The target is a DUF4376 domain-containing protein from Sphingomonadaceae.

Target sequence: MTTTAQSIYDEAPLGAHIRFTDWTPRPPERFKRKLSAWKDRNSSGQLTQRSPAGTGSFPCPATFTLHEGDYGNDGIVVLSVSRVFAVTDQRGFEVTSVPPPGAALVVQAWDDHRELLHVAVDHTTAEAWLEQHGYHRAHVEIVGEAEIATKAA

Starting binder sequence: QKKYDFEVYVPNDGGTFYKLRLRGPPKYLSPTPDKIFAKASPSIKRKAKKLFDEVLKEIEKEQ

Computed backbone of the complex, before any changes:
Amino acid sequence: MTTTAQSIYDEAPLGAHIRFTDWTPRPPERFKRKLSAWKDRNSSGQLTQRSPAGTGSFPCPATFTLHEGDYGNDGIVVLSVSRVFAVTDQRGFEVTSVPPPGAALVVQAWDDHRELLHVAVDHTTAEAWLEQHGYHRAHVEIVGEAEIATKAA
Amino acid sequence: QKKYDFEVYVPNDGGTFYKLRLRGPPKYLSPTPDKIFAKASPSIKRKAKKLFDEVLKEIEKEQ
Repeated sequence: MTTTAQSIYDEAPLGAHIRFTDWTPRPPERFKRKLSAWKDRNSSGQLTQRSPAGTGSFPCPATFTLHEGDYGNDGIVVLSVSRVFAVTDQRGFEVTSVPPPGAALVVQAWDDHRELLHVAVDHTTAEAWLEQHGYHRAHVEIVGEAEIATKAA
Repeated sequence: QKKYDFEVYVPNDGGTFYKLRLRGPPKYLSPTPDKIFAKASPSIKRKAKKLFDEVLKEIEKEQ
């Protein structure tokens, strides 16, 4: 069942895999340009970030970000590609999976900023990943623990 | 030693944005973009190549 962009922003956990559709049918494979354009409007990604609505002289709606892919040399990520949706986006969205309890989220955070960098099967694997990649201001959160643990620190 | 971490938001026709984040040690920013982005769609390749060129210009100026 599809839901709204606003519901994704309000309810989906970081690390959820989310499919989006404009409800149009997939074109036949022989129509390569139509199929490519259709895939731009109908695809999926992993929820990595939310940004609250901006205010002031240039107001913006709240947004959420779906990570679509990484491109690089043999295991070294050079380009990370994500898609940013306003909560007013008119497409349908569906959560297809979420990180299971016990999974470890590597999260980069400061002030109100919060971005998922990686999902590991457990805490030990997440810590090894973080040490290998050396991101600043990153920490590990375990799925199924109190969601406000970083706020209590 | 040094890491580069560049990010740009590029509008899309559907009222969304692509967020392109290019990072790595300088030696991985130096080779041809065609090799780095070989598996990306043509649209992503164009956007990524533009970002890559801008990053290289910034690195050269900052030397």

All structures and binding outcomes here are predicted by computation, and none comes from an experiment.

## Candidate 1

How does K3E/K19D/L20Q compare with the starting binder?

Result: It is expected to be a far weaker binder, with no reliable placement on the target. Originally, K19 in the binder's second strand forms a salt bridge with target E115 and a hydrogen bond with target Q49, while L20 rests against target V81. Aspartate probably repels E115, and glutamine is too polar to favor a valine surface. Losing the hydrogen bond from binder K3 to the backbone of target H133 may also contribute.

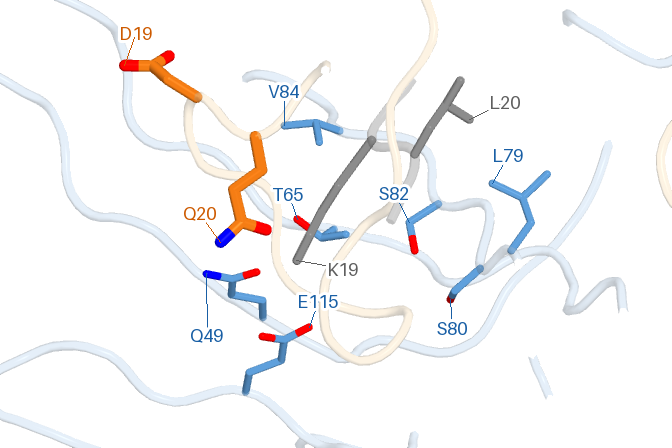
K19D/L20Q is laid onto the earlier pose near target Q49, S82 and E115, with old side chains gray, new ones orange and target residues blue. Only one of the repeated predictions is pictured each time, with dashes for its possible hydrogen bonds; the discussion ignores those that don't recur across predictions.

## Candidate 2

What happens with L20Q/L22Q/I36K/A48W?

Result: The candidate is far less likely to bind, by the model, and finds no dependable pose. Binder L20, L22 and the helix residue I36 originally cover hydrophobic target residues V78, L79 and V81. Making all three polar probably spoils that cover, and tryptophan at 48 may crowd a spot where alanine just reaches target L79.

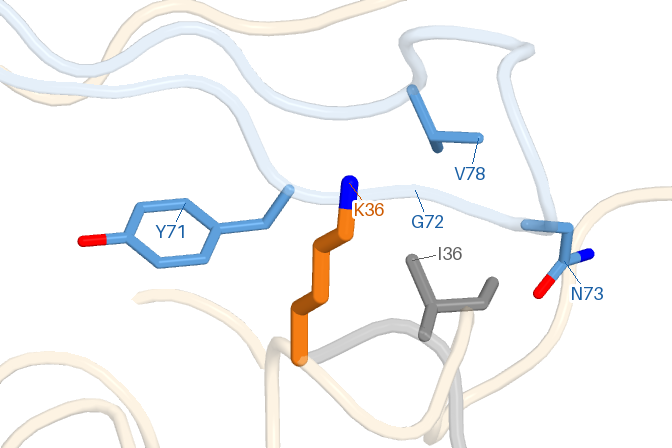
I36K is laid onto the earlier pose near target Y71 and V78.

## Candidate 3

How does T16D/P33I/A40L fare?

Result: This is expected to be a stronger binder and becomes the best design so far. Binder T16 lies against target R83 and F85. Aspartate keeps the F85 contact and forms salt bridges with target R83 and R91, plausibly outweighing repulsion from nearby target D89. Binder position 40 trades contact with target Y71 for a light touch on target V81, and position 33 stays off the interface. No replacement is isolated, so the credit is uncertain.

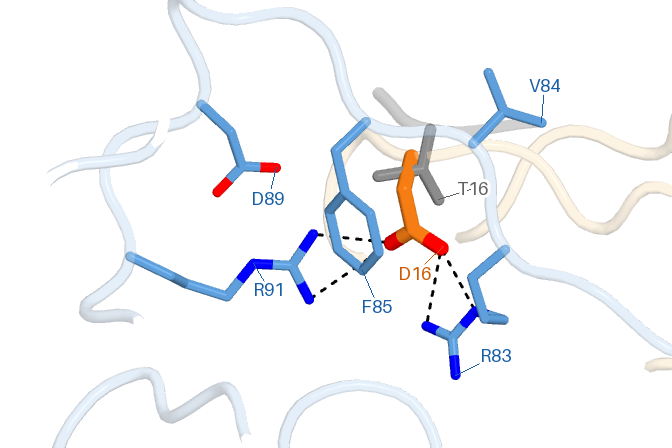
T16D is shown with target R83, F85, D89 and R91.

## Candidate 4

With those replacements in place, what does L22V/K39Y do?

Result: The model rates it more likely to bind, so both are carried forward. The contacts do not explain the gain. Binder L22 sits against target L79, whereas the shorter valine only grazes it and target V78. In the first helix, K39 lies against target Y71, but tyrosine makes no consistent contact in this prediction.

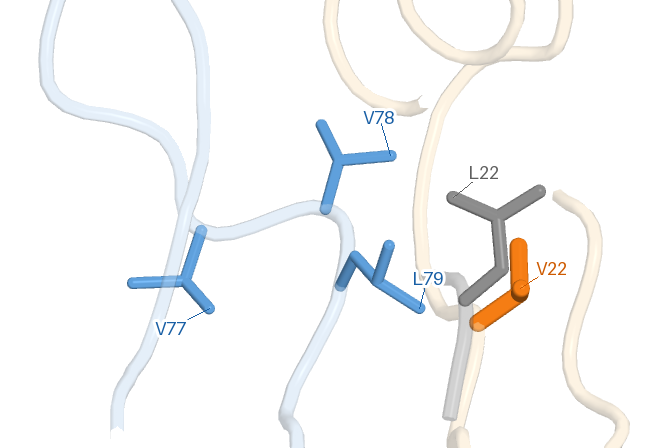
L22V is shown beside target V77, V78 and L79.

## Candidate 5

What is the effect of F17P/T32N?

Result: A far weaker binder is expected. Binder position 17 still hydrogen bonds to the backbone of target V84, but proline lacks an amide hydrogen and may strain the paired strands. Binder T32 gives up contact with target Y71 and V78 as asparagine bonds to target N73. Hydrogen bonds from binder N12 and S41 to target D40 also disappear.

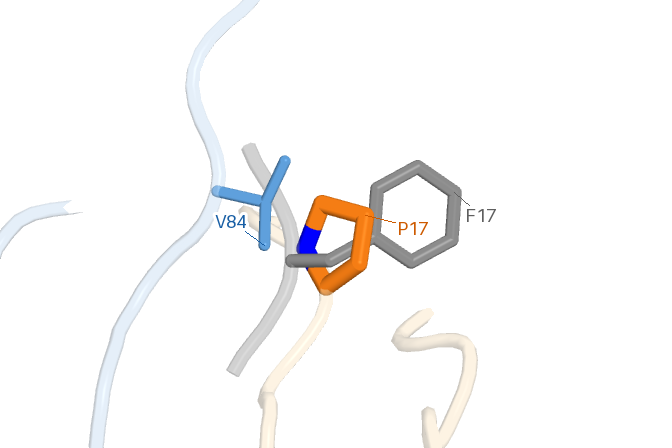
F17P is shown next to target V84.

## Candidate 6

How does R23L/L29I/K35A compare with the best design so far?

Result: It is about as likely to bind, by the model, and is not kept. Binder R23 loses its hydrogen bond to target Y135, but leucine preserves the backbone pairing with target V78. In the helix, L29 loses a faint contact with V78, and K35 loses its bond to the backbone of target G72. These side-chain contacts appear dispensable.

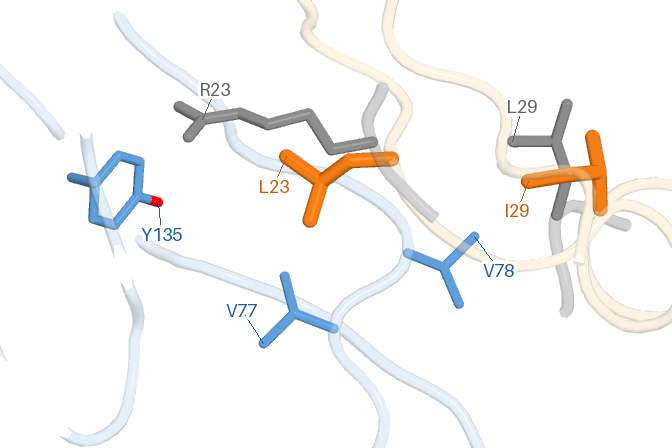
R23L/L29I is shown with target V77, V78 and Y135.

## Candidate 7

What follows from D5E/F17N/S43N/K45R?

Result: The candidate is expected to be a stronger binder and takes over as the best design so far. Binder N17 pairs with the backbone of target V84 just as phenylalanine does, E5 just reaches target Y135, and positions 43 and 45 remain off the interface. The gain may be indirect: binder R21 forms a salt bridge with target E115, while binder P25 and T32 settle against target I76 and V77.

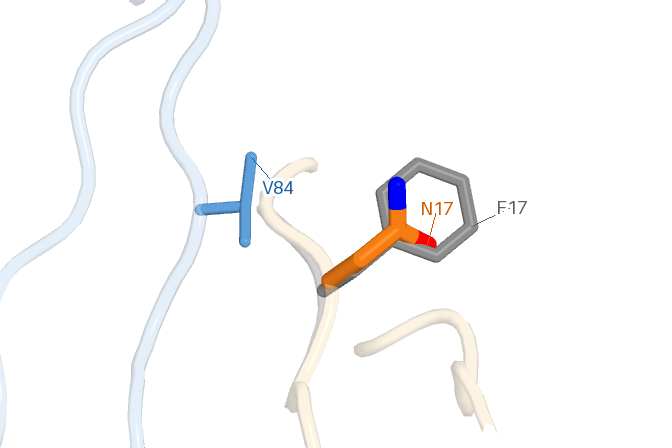
F17N is shown beside target V84.

## Candidate 8

Building on that design, how does Y9R/D16P/L20Y/I36V do?

Result: It is expected to be neither a stronger nor a weaker binder, and is set aside. The pose shifts. Proline at binder 16 gives up the salt bridges but nestles among target F20, R83, F85 and R91, which may compensate. Binder Y20 spans target L79 and V81, suggesting that a large ring can stand in for leucine. Binder V36 keeps contact with L79 and adds target Y71, while position 9 stays marginal.

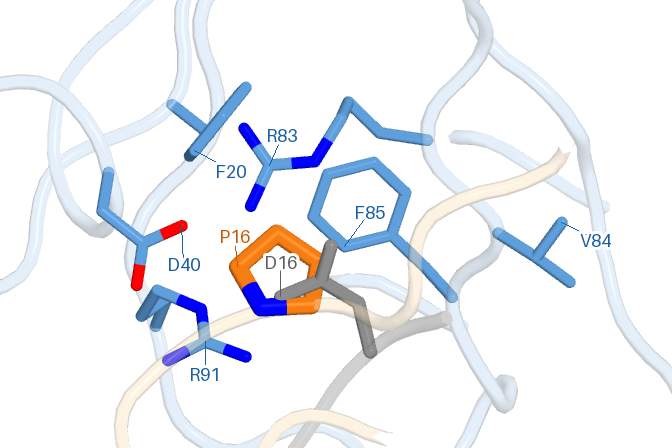
D16P is shown among target F20, R83, F85 and R91.

## Candidate 9

What does T32H/K35P/K47E do to the prediction?

Result: The likelihood of binding, by the model, is essentially unchanged, so the best design so far stays. Histidine at binder 32 lies against target V77 as threonine does. Binder K35 has only a faint contact with target N73 to lose, and position 47 is off the interface.

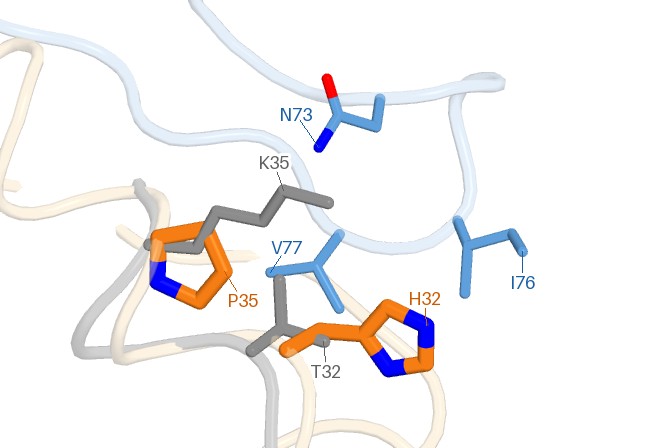
T32H/K35P is shown near target N73, I76 and V77.

## Candidate 10

How does D16Q/L20K/V22I turn out?

Result: It is far less likely to bind, by the model, and cannot be placed with confidence. Glutamine at binder 16 removes the charge that pairs with target R83 and R91, and lysine at 20 puts a charge where leucine meets target V81. Since D16P is tolerated in candidate 8, L20K seems the likelier cause. V22I is chemically mild, although its effect is not separated.

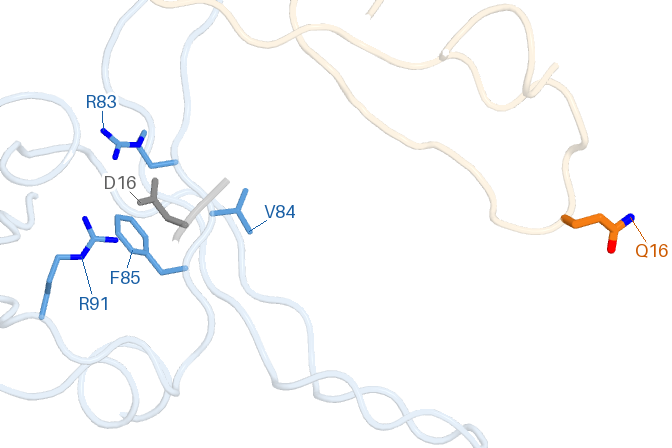
D16Q is laid onto the earlier pose near target R83, F85 and R91.

## Candidate 11

What comes of G14N/S30L?

Result: This candidate is expected to be a weaker binder. G14, in the loop between the binder's strands, lies lightly against target D89 and R91, whereas asparagine brushes target D40. Binder N12 and S41 lose their hydrogen bonds to D40, and binder D16 leaves target F85. The turn may need glycine's flexibility. Position 30 makes no lasting contact either way.

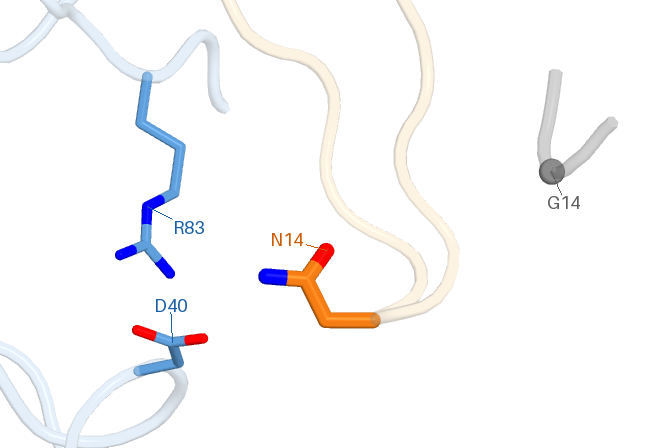
G14N is shown near target D40 and R83, with the old binder laid onto the new pose.

## Candidate 12

How does the strand respond to N17Q/L20V/R21L/R23Y?

Result: Binding is far less likely, by the model. The backbone pairing survives, but the pose shifts. Binder L21 cannot make arginine's salt bridge with target E115, and V20 meets target L79 instead of V81. Binder Y23 leaves target H133 and Y135 for target V77, V78 and S80. Backbone pairing alone appears insufficient without suitable side chains.

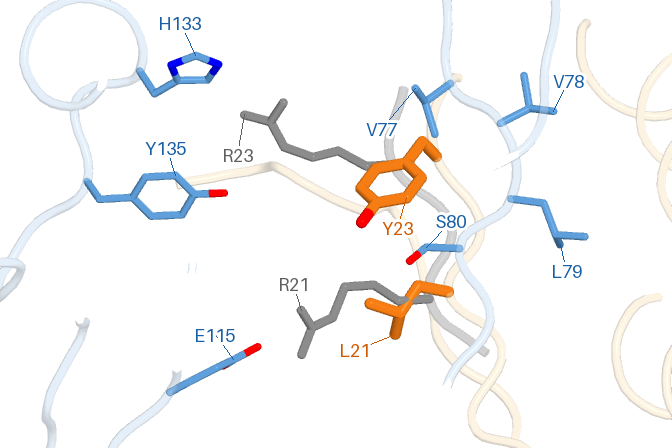
R23Y/R21L is shown with target V77, V78, S80, E115, H133 and Y135.

## Candidate 13

What is the outcome of L20T/L40V/P42V?

Result: It is expected to be a much weaker binder. Threonine at binder 20, like valine, contacts target L79 and loses V81, perhaps because it is too short. Shortening binder L40 loosens its contact with L79, and P42V removes a slight touch on target S36. Thinner hydrophobic coverage is a plausible cause.

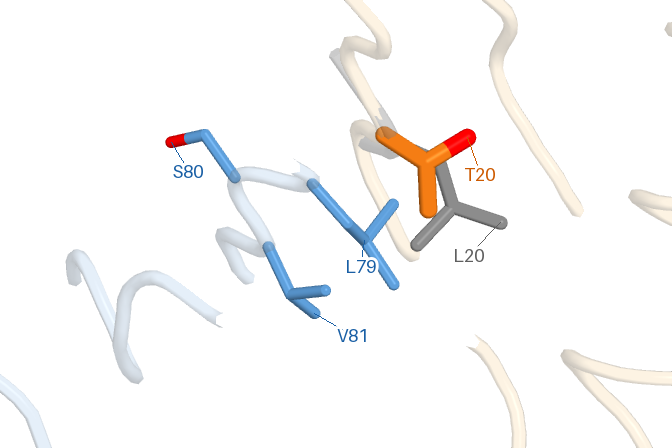
L20T is shown beside target L79, S80 and V81.

## Candidate 14

How does D13E/D53K compare?

Result: The model finds it about equally likely to bind, and it is not adopted. Neither binder position, 13 in the loop or 53 in the second helix, touches the target consistently before or after. That probably explains why even a charge reversal matters little.

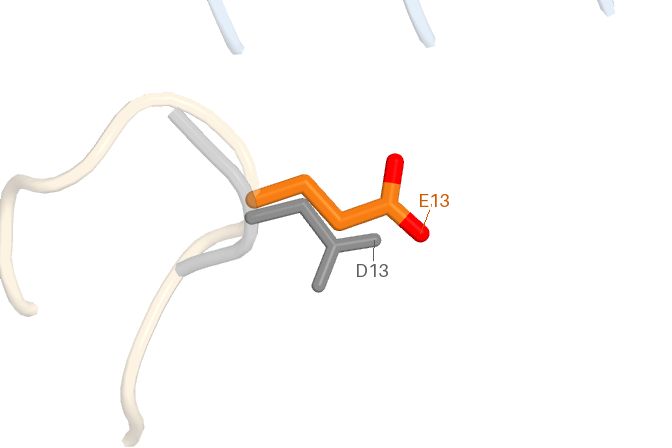
D13E is shown, with no target residue close enough to be drawn.

## Candidate 15

What happens with G14N/Y39K?

Result: A weaker binder is expected. Binder N14 hydrogen bonds to target D40 and R91 and lies against target R41, and lysine at 39 still meets target Y71, as tyrosine does in the best design so far. However, binder F37 and L40 lose contact with target L79. New polar contacts may not repay lost hydrophobic ones. Both candidates with G14N decline, though neither tests it alone.

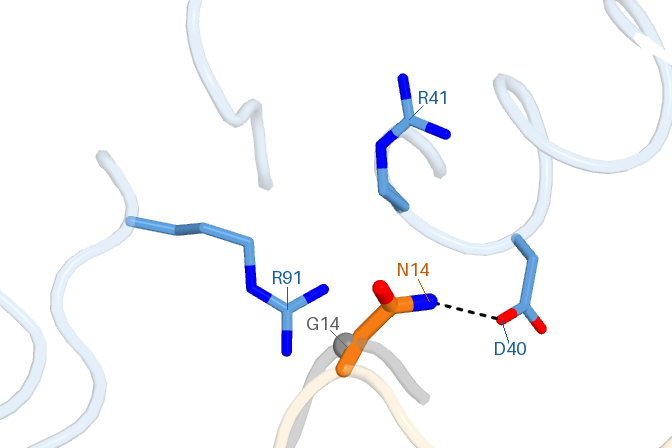
G14N is shown with target D40, R41 and R91.

## Candidate 16

How does T32H/Y39K/I59L fare?

Result: It is less likely to bind, by the model. Binder H32 only skims target V77, K39 stays against target Y71, and position 59 is off the interface. T32H is tolerated in candidate 9, so suspicion falls on Y39K, in line with candidates 4 and 15. A tyrosine ring may suit Y71 better than a flexible lysine does.

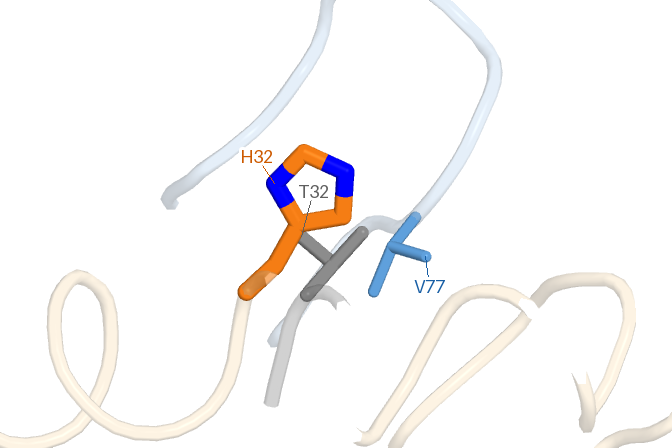
T32H is shown next to target V77.

## Candidate 17

What does N17G/L20Y/R21Y/F37L do?

Result: The candidate is expected to be a far weaker binder. Tyrosine at binder 21 rests on target S80 but forfeits the salt bridge with target E115, and L37 loses phenylalanine's contact with target L79. Glycine at 17 keeps the backbone bond to target V84, though it may loosen the strand. Binder Y20 covers L79 and V81 as in candidate 8, making it a less likely cause.

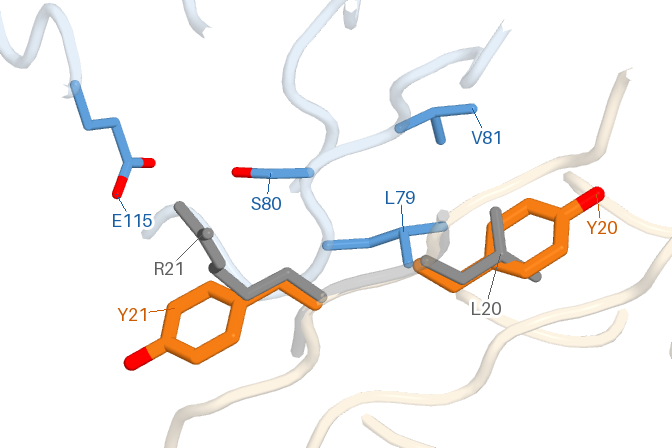
R21Y/L20Y is shown with target L79, S80, V81 and E115.

## What the predictions favor

The best design overall is candidate 7, which carries D5E/T16D/F17N/L22V/P33I/K39Y/A40L/S43N/K45R. It is expected to be a far stronger binder than the start, and its interface is predicted with confidence.

Final sequence: QKKYEFEVYVPNDGGDNYKLRVRGPPKYLSPTIDKIFAYLSPNIRRKAKKLFDEVLKEIEKEQ

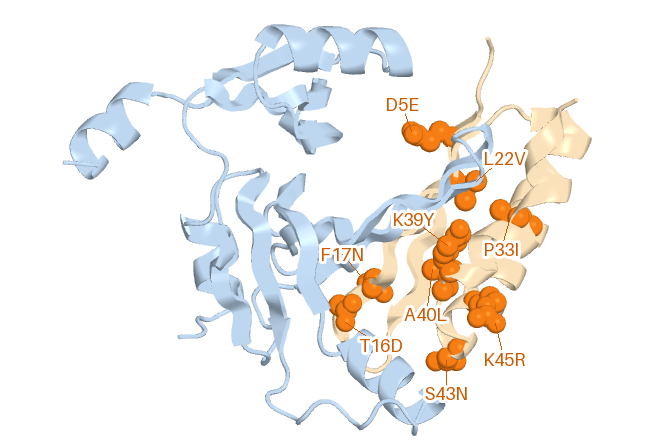
The whole final complex is shown with the target pale blue, the binder pale orange and side chains that differ from the start as orange spheres.

The predictions favor a binder strand whose positions 17, 19, 21 and 23 pair through the backbone with target V84, S82, S80 and V78. Along it, they favor positive K19 and R21 facing target E115, and a large hydrophobic residue at 20 that reaches target V81. Aspartate at 16 suits target R83 and R91, though proline is tolerated. Binder Y18 lies against target V81 and R83 and, like binder N12 and S41, hydrogen bonds to target D40.

Beside the strand, the favored design covers target L79 with hydrophobic I36, F37 and L40, target I76 with P25 and Y28, target V77 with L29 and T32, and target Y71 with Y39. Binder positions 13, 35, 47 and 53, and the side chain at 23, appear more forgiving.

The predictions argue against polar or short residues at binder 20, loss of the positive charge at 19 or 21, proline or glycine at 17, asparagine at 14 and lysine at 39. Each of these preferences is inferred from replacements made in combination.